# A minibinder against the potassium transporter Trk

A tyrosine stands out among the leucines and valines of a β-sheet in the target, the potassium transporter Trk from a Bacillota bacterium (the sequence may be one domain of it). The structures here are models, so every effect on binding is a prediction rather than a measurement.

Target sequence: MCTVKKQIVVIGLGRFGFSIASNLVALGQEVLAVDQSEHLVKQAAAVVTHAIQADATEIDTLRSLGVHNFDVGIVAIGEDAQANILAALLLKELGIPYVIAKARDELQAKVLEKIGVDRVVFPELEMGRRVAYSVLSNNYLDYIDLAKDYRLGELKAPPSFHGKTLRQLNLRSRRGVTVLLLKRAGEGEIIVSPDGDSPILPGDTMVVLGKDEVLSRWDEF

Starting binder, 67 residues: SLEESVREFAEIIADAYRDDDDDDDFDIDEFEEMFIEIAKEMVKNGISFSEFLDMPRMYLEIFLNQQ

The predicted pose of the binder on its target:
């Protein structure tokens, strides 16, 4: 598939907005970053294509920046819900075909949906959920559900695996679990598609593919 | 390149998730092979697993819902 460059505006350069903008640039996209804070704009200017200090709740300002020709708008204003909602509304009114907006809670999300925002995200709630999982599960670090039954998860290697090879563990045949990555402790090596002779060492993390019901019981291995 | 690998990953996920049929159309072996290739690019570019998980979701939404 041919690479298609998108023009993307990111409004709000707190931790979430800056992370989105920097990752989109790393993916080869053209990013206009906007924030009222001169400090945050200067910080983003080192990473993104263009960073502008501006008030994104003023439609004439957005129009003068050429935003109406952009493919995607991302509203990452966190602390000012009125500014968040107004900026999202203005992006839709300017005709941006796809708008993603950050929300703190369900009420804000409902308002954003009513004004036509295409995707609402809850980065603080998701982070809270991830932290809670890590506190309660010594082995579970992160995951993504793929199909209804399958999960791609990052987990600490159970102590019962230490000193054994993948061939000895035979996780695919015995448990339906495929080990896709091994990450050695600290700043250690990352091994993609480890072979059967690859040992599991203390401090390893594993990226694995398997059924949700199996991976949810990782601490029983 | 990383850009091409992430796009390819996002398209595979979109195809797997946007089928009206049940999970029967999801090819776990094909996904596994594709992820391994993407993971090589991820390691080459120093991207963490958590960072990579965030990239495909945004990329998928940006490219596929824009088309």
């Amino acid at each position: 598939m041919c690479t298609v460059k998108k023009q993307i505006v990111v409004i709000g350069l707190g931790r979430f907005g800056f992370s989105i903008a920097s990752n989109l640039v790393a993916l080869g996209q053209e990013v206009l970053a906007v924030d009222q804070s001169e400090h945050l704009v200067k910080q983003a200017a080192a990473v993104v294509t263009h960073a502008i200090q501006a008030d994104a709740t003023e439609i004439d300002t957005l129009r003068s920046l050429g935003v109406h020709n952009f493919d995607v708008g991302i509203v990452a204003i966190g602390e000012d819900a009125q500014a968040n909602i107004l900026a999202a509304l203005l992006l839709k009114e300017l005709g941006i075909p796809y708008v993603i907006a950050k929300a703190r809670d369900e009420l804000q999300a409902k308002v954003l949906e009513k004004i036509g925002v295409d995707r609402v995200v809850f980065p603080e709630l998701e982070m809270g959920r991830r932290v809670a999982y890590s506190v309660l599960s010594n082995n579970y670090l992160d995951y993504i559900d793929l199909a209804k039954d399958y999960r791609l998860g990052e987990l600490k290697a159970p102590p019962s695996f230490h000193g054994k090879t993948l061939r000895q563990l035979n996780l695919r045949s015995r448990r339906g679990v495929t080990v896709l990555l091994l990450k050695r402790a600290g700043e250690g090596e990352i091994i993609v598609s480890p072979d059967g002779d690859s040992p599991i060492l203390p401090g390893d993390t594993m990226v694995v593919l398997g059924k949700d019901e199996v991976l949810s019981r990782w601490d029983e291995f | 390149s990383l850009e091409e690998s992430v796009r390819e990953f996002a398209e595979i996920i979109a195809d797997a998730y946007r089928d009206d049929d049940d999970d029967d159309d999801f090819d776990i072996d094909e996904f596994e092979e594709m992820f391994i290739e993407i993971a090589k690019e991820m390691v080459k570019n120093g991207i963490s697993f958590s960072e990579f998980l965030d990239m495909p979701r945004m990329y998928l939404e940006i490219f596929l819902n824009q088309q």

The binder's second helix lies across that sheet, with its Ile28 against the target's Tyr150 and its Glu32 paired with the target's Arg172. Its third helix runs from the sheet toward the target's N-terminal region. Each variant mutates the running best, initially this starting design, and is compared with it.

## Helix 2 and the loop before it

What happens when Val43, in helix 2, is changed to Ile? The mutation is predicted to impair binding. The valine rests against the target's Ile190, whereas the variant cannot be placed reliably on the target. Both side chains are branched and nonpolar, so there may simply be no room for an extra carbon.

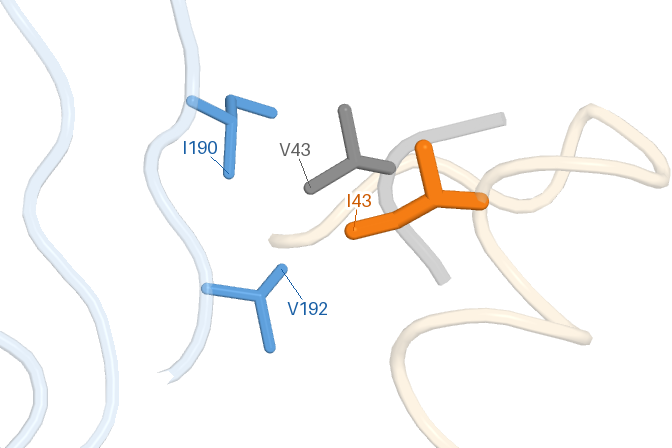
Val43 to Ile beside the target's Ile190 and Val192, with the old side chain gray, the new one orange and target residues blue. Dashes in these pictures mark polar contacts in a single prediction; some don't hold up in repeat predictions, and the text doesn't count them.

How does Phe26 to Arg, in the loop before helix 2, fare? Predicted binding is weaker. The phenylalanine covers the target's Leu146, Ala147 and Tyr150, and with arginine the model finds no dependable arrangement. This nonpolar patch probably suits a ring better than a flexible, charged chain.

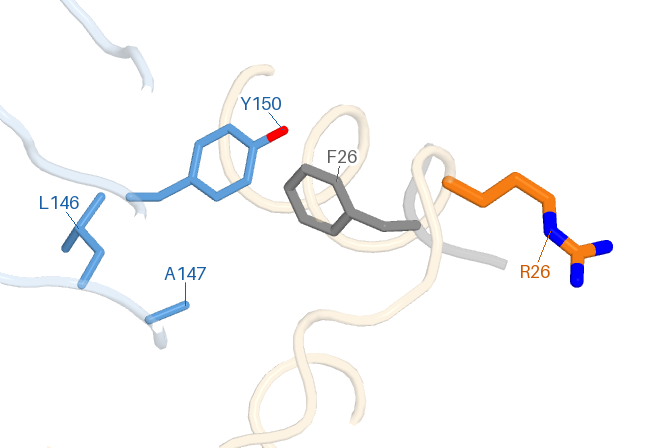
Phe26 to Arg, with the target's Leu146, Ala147 and Tyr150.

## Helix 3 and the end of helix 2

What does Arg57 to Glu do in helix 3? The calculation disfavors it. The arginine sits near the target's like-charged Arg130, but it also lies along the target's Ile144, and with glutamate the docking becomes uncertain. Arginine's reach, and perhaps its charge near the target's Asp142, seems to outweigh any repulsion.

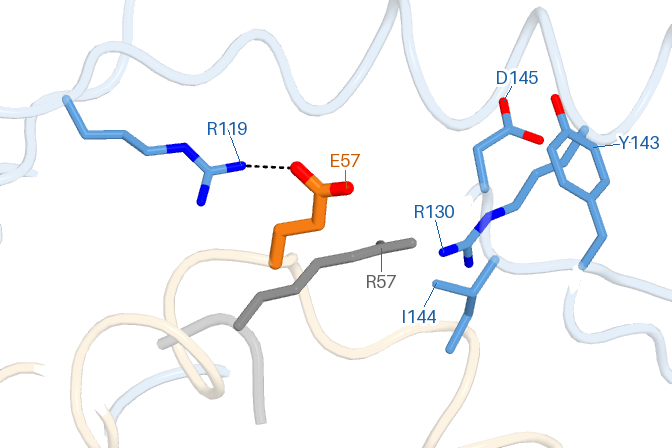
Arg57 to Glu, near the target's Arg119, Arg130 and Ile144.

What follows from pairing Ser50 to Glu with Ile62 to Val, both in helix 3? Predicted binding is essentially unchanged, and the starting design stays the running best. Ser50 only grazes the target's Asp142 and Glu154, and glutamate finds no lasting partner. Ile62 touches the target's Lys6, Ile8, Leu24 and Val72, of which valine keeps just Leu24. Those lost contacts may matter little, though the two mutations could also offset each other.

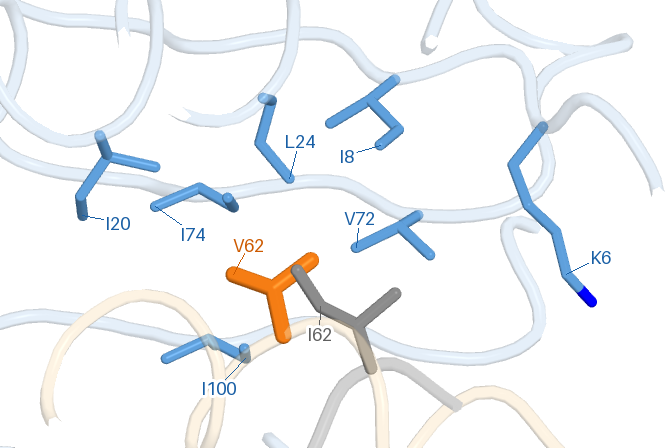
Ile62 to Val, among target residues including Lys6, Ile8, Leu24 and Val72.

What is the effect of Met42 to Phe, in helix 2? Binding is predicted to be weaker. The methionine has no consistent contact with the target, and the variant has no trustworthy placement, so the contacts offer no explanation. A rigid ring might disturb the binder's own packing.

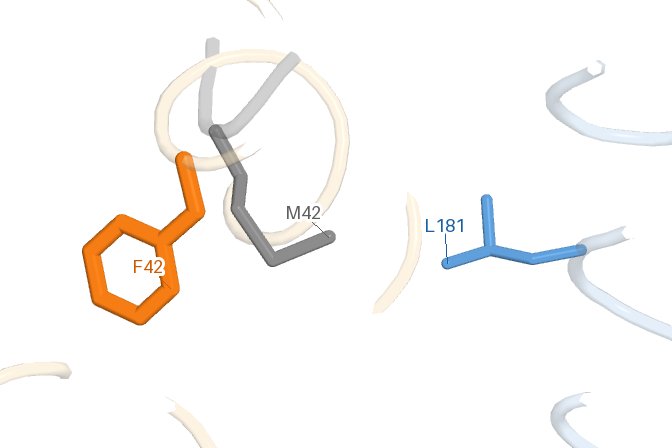
Met42 to Phe near the target's Leu181, with the variant laid onto the earlier design's pose.

And Leu53 to Phe, in helix 3? This mutation is predicted to improve binding, and the variant becomes the running best. Leucine reaches the target's Asp142 and Ile144. Phenylalanine keeps both and extends to the target's Tyr143, Leu152, Gly153, Glu154 and Val207. Glycine has no side chain, so it plausibly leaves a hollow in the sheet that a broad ring can fill. Elsewhere, the binder's Phe9 now meets the target's Ile144 and Leu152, and its Phe49 meets the target's Lys183.

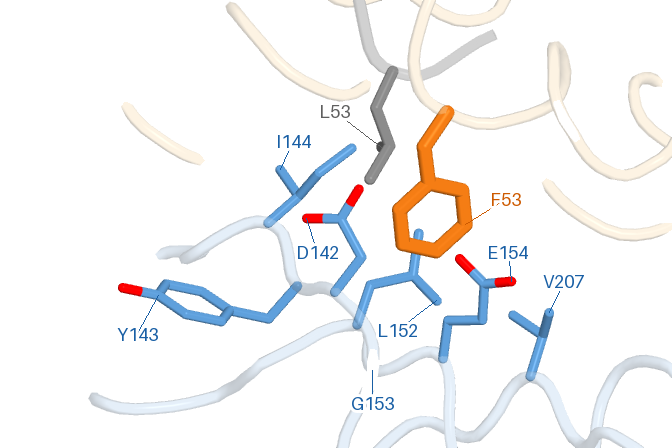
Leu53 to Phe, with the target's Asp142 to Ile144, Leu152 to Glu154, and Val207.

What comes of Phe49 to Asp together with Asn65 to Met, toward opposite ends of helix 3? Predicted binding is far weaker. Phe49 leans on the target's Lys183 and Ile190, while aspartate holds on to nothing. Met65 settles against the target's Val72 and Tyr98, more contact than the asparagine makes, but the binder now sits in a different pose. Replacing a nonpolar anchor with a charge is a likely cause, although neither mutation is tested alone.

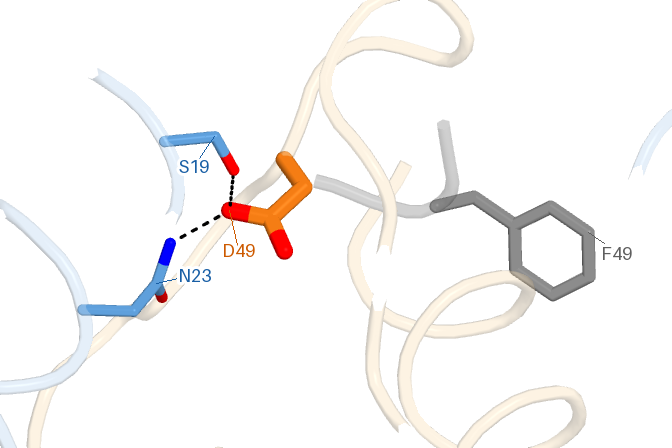
Phe49 to Asp with the target's Ser19 and Asn23, the old binder laid onto the new pose.

## Around the edges of the sheet

How does Ile28 to Leu, at the start of helix 2, compare? It is disfavored by the calculation. Both isomers touch the target's Tyr150 and Leu209, and the only contact lost is a distant one, between the binder's Gln66 and the target's Tyr98. The local contacts do not account for the result.

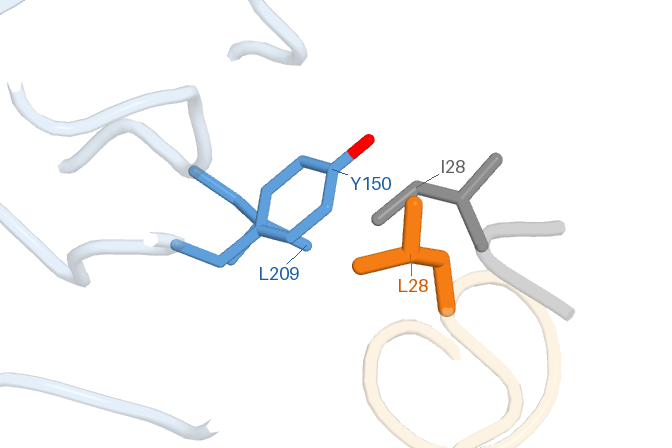
Ile28 to Leu, beside the target's Tyr150 and Leu209.

What about Arg57 to Gly? It is predicted to impair binding severely. In the running best, which carries Phe53, the arginine forms a salt bridge with the target's Asp142 and a hydrogen bond to the backbone of the target's Tyr143, despite the nearby positive charge. Glycine can offer neither side-chain interaction and tends to loosen helices, which may be why no convincing complex emerges.

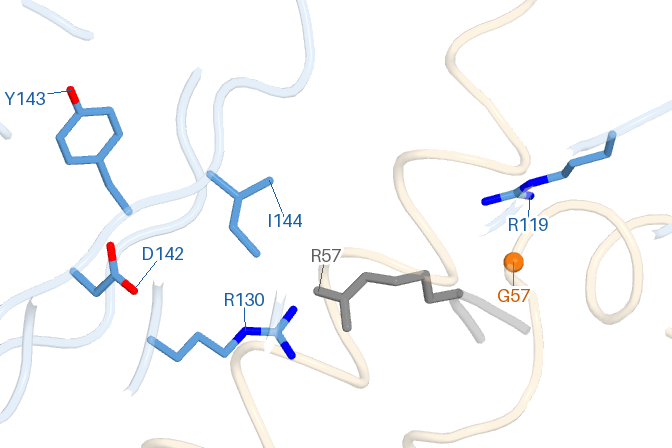
Arg57 to Gly, with the target's Arg130, Asp142, Tyr143 and Ile144.

What results from Phe9 to Val in helix 1, combined with Met55 to Val in helix 3? The calculation strongly disfavors the pair. Phe9 lies against the target's Ile144 and Leu152, and Met55 against the target's Asn23, but the variant's position is unresolved. Valine is shorter than either and less at home in a helix, so either mutation could be responsible.

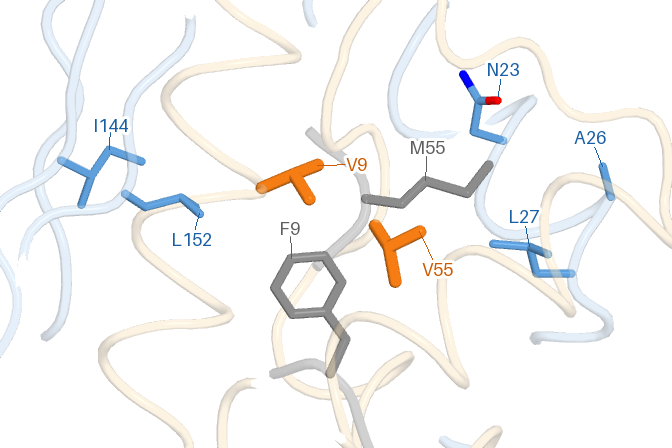
Met55 to Val and Phe9 to Val, with target residues including Asn23, Ile144 and Leu152.

How do Tyr59 to Val and Gln66 to Val, both late in helix 3, fare together? Predicted binding is much weaker. Tyr59 only brushes the target's Leu27, and Gln66 rests on the target's Tyr98. The model cannot dock the variant with any assurance. Such modest contacts hardly explain the loss, so the β-branched valines may be unsettling the helix.

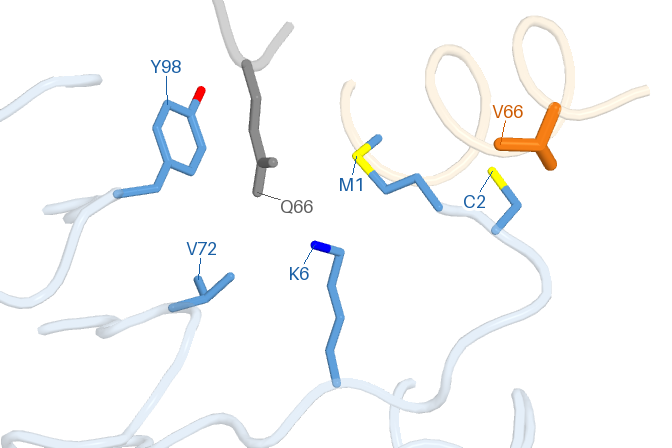
Gln66 to Val near the target's Lys6, Val72 and Tyr98, with the variant laid onto the earlier design's pose.

## Helix 1 and the neighboring surfaces

What happens when Ile13 to Val and Tyr17 to Arg in helix 1 are combined with Ile28 to Leu and Glu51 to Arg? The set is predicted to improve binding greatly, and all four mutations enter the running best. Val13 keeps the isoleucine's contact with the target's Ile144 and adds the target's Leu146. Where Tyr17 lies against the target's Asp145, Arg17 hydrogen-bonds to that residue's backbone and touches Leu146 as well. In helix 3, Arg51 turns a glancing contact with the target's Asn23 into a hydrogen bond. The binder's Asp20 also arrives at the target's Ala147 and bonds to the backbone of the target's Lys148.

A closer fit along this edge of the sheet is a plausible reason, but no single mutation can take the credit. Leu28, disfavored alone and with the same partners as before, may just be a passenger.

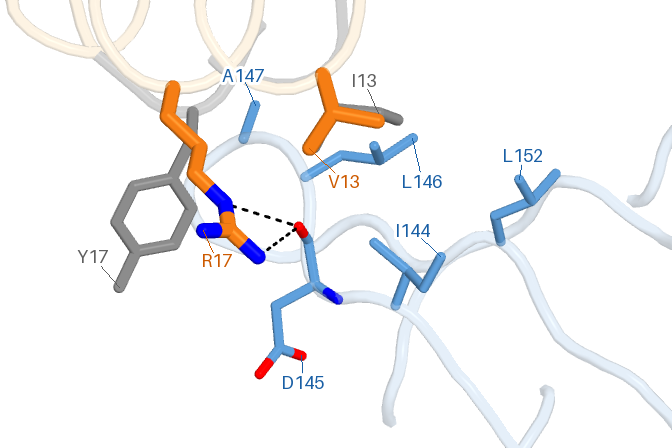
Ile13 to Val and Tyr17 to Arg, with the target's Ile144 to Ala147 and Leu152.

What does Ala16 to Gly do in helix 1? Binding is predicted to be far weaker. The alanine just skims the target's Leu146 and Ala147, and glycine gains a backbone-to-backbone hydrogen bond with the latter. However, the binder's Asp20 loses its hold on the target's Ala147 and Lys148. Alanine probably steadies the helix and so positions the loop that follows.

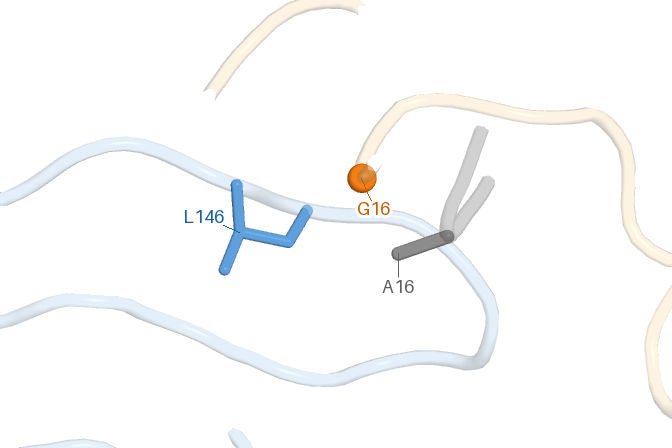
Ala16 to Gly, beside the target's Leu146.

What is the joint effect of Phe9 to Tyr, Phe26 to Tyr, Ile47 to Leu and Arg57 to Asn? This variant is heavily disfavored by the calculation. Tyr9 draws back from the target's Ile144 and Leu152, and Tyr26 gives up the target's Ala147 and Tyr150. In the loop after helix 2, Leu47 loses a faint contact with the target's Ile190. Asn57 lacks the arginine's bonds to the target's Asp142 and Tyr143. New contacts elsewhere, including a hydrogen bond from the binder's Glu32 to the target's Thr178, do not compensate. Blame cannot be divided, though the result fits the earlier losses at positions 26 and 57.

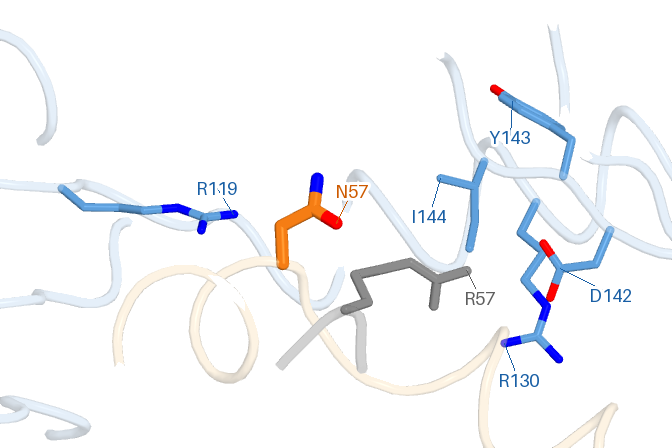
Arg57 to Asn, with the target's Arg119, Arg130, Asp142 and Tyr143.

## The middle of helices 2 and 3

How does Phe31 to Val perform alongside Met58 to Tyr? Predicted binding is stronger, and both mutations join the running best. Val31 retains only a trace of the phenylalanine's contact with the target's Leu146. Met58 touches the target's Ile20 and Asn23, but the pose shifts and Tyr58 lies against the target's Val120 and Phe122, a natural setting for an aromatic ring. The binder's Ile36 and Ala39 gain the target's Leu180 and Leu181, respectively, while helix 1 leaves the target's Leu27. Either mutation may drive the shift.

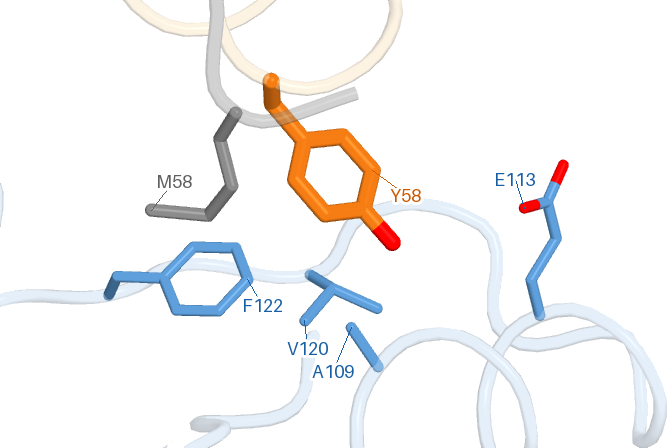
Met58 to Tyr near the target's Val120 and Phe122, with the old binder laid onto the new pose.

## The whole interface

That variant is the best overall, with a confidently modeled interface and far stronger predicted binding than the start. It carries Ile13 to Val, Tyr17 to Arg, Ile28 to Leu, Phe31 to Val, Glu51 to Arg, Leu53 to Phe and Met58 to Tyr.

Final binder: SLEESVREFAEIVADARRDDDDDDDFDLDEVEEMFIEIAKEMVKNGISFSRFFDMPRYYLEIFLNQQ

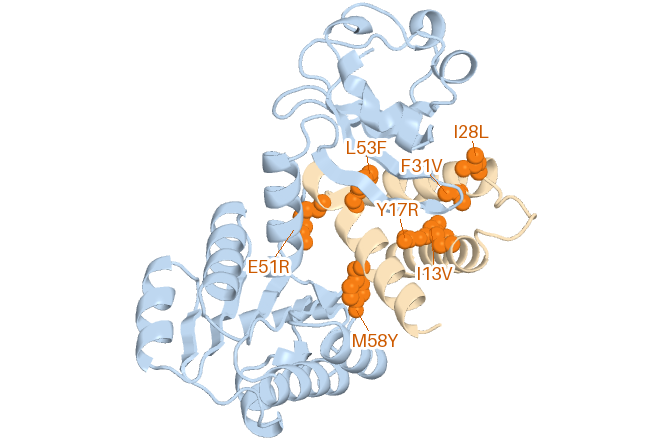
The final complex, with the target pale blue, the binder pale orange and the side chains that differ from the start as orange spheres.

The predictions favor nonpolar coverage of the target's sheet. The clearest gain from a single mutation is Phe53, over the target's Gly153 and Val207. Around it, the models support phenylalanines at binder positions 26 and 49 and a compact valine at 43, and they place the binder's Phe35, Ile36 and Ala39 across the target's Leu180 and Leu181.

At the rim, the predictions favor a long, positive Arg57 reaching the target's Asp142. The final model also pairs the binder's Glu32, Asp54 and Glu61 with the target's Arg172, Arg130 and Arg129, respectively, though these acids are never varied. Val13, Arg17 and Tyr58 in the binder are favored only as parts of combinations.

The calculations argue against charge on the nonpolar patches, glycine at binder positions 16 or 57, and added bulk at 42 or 43. They also warn against replacing Arg57 merely because a like charge lies nearby.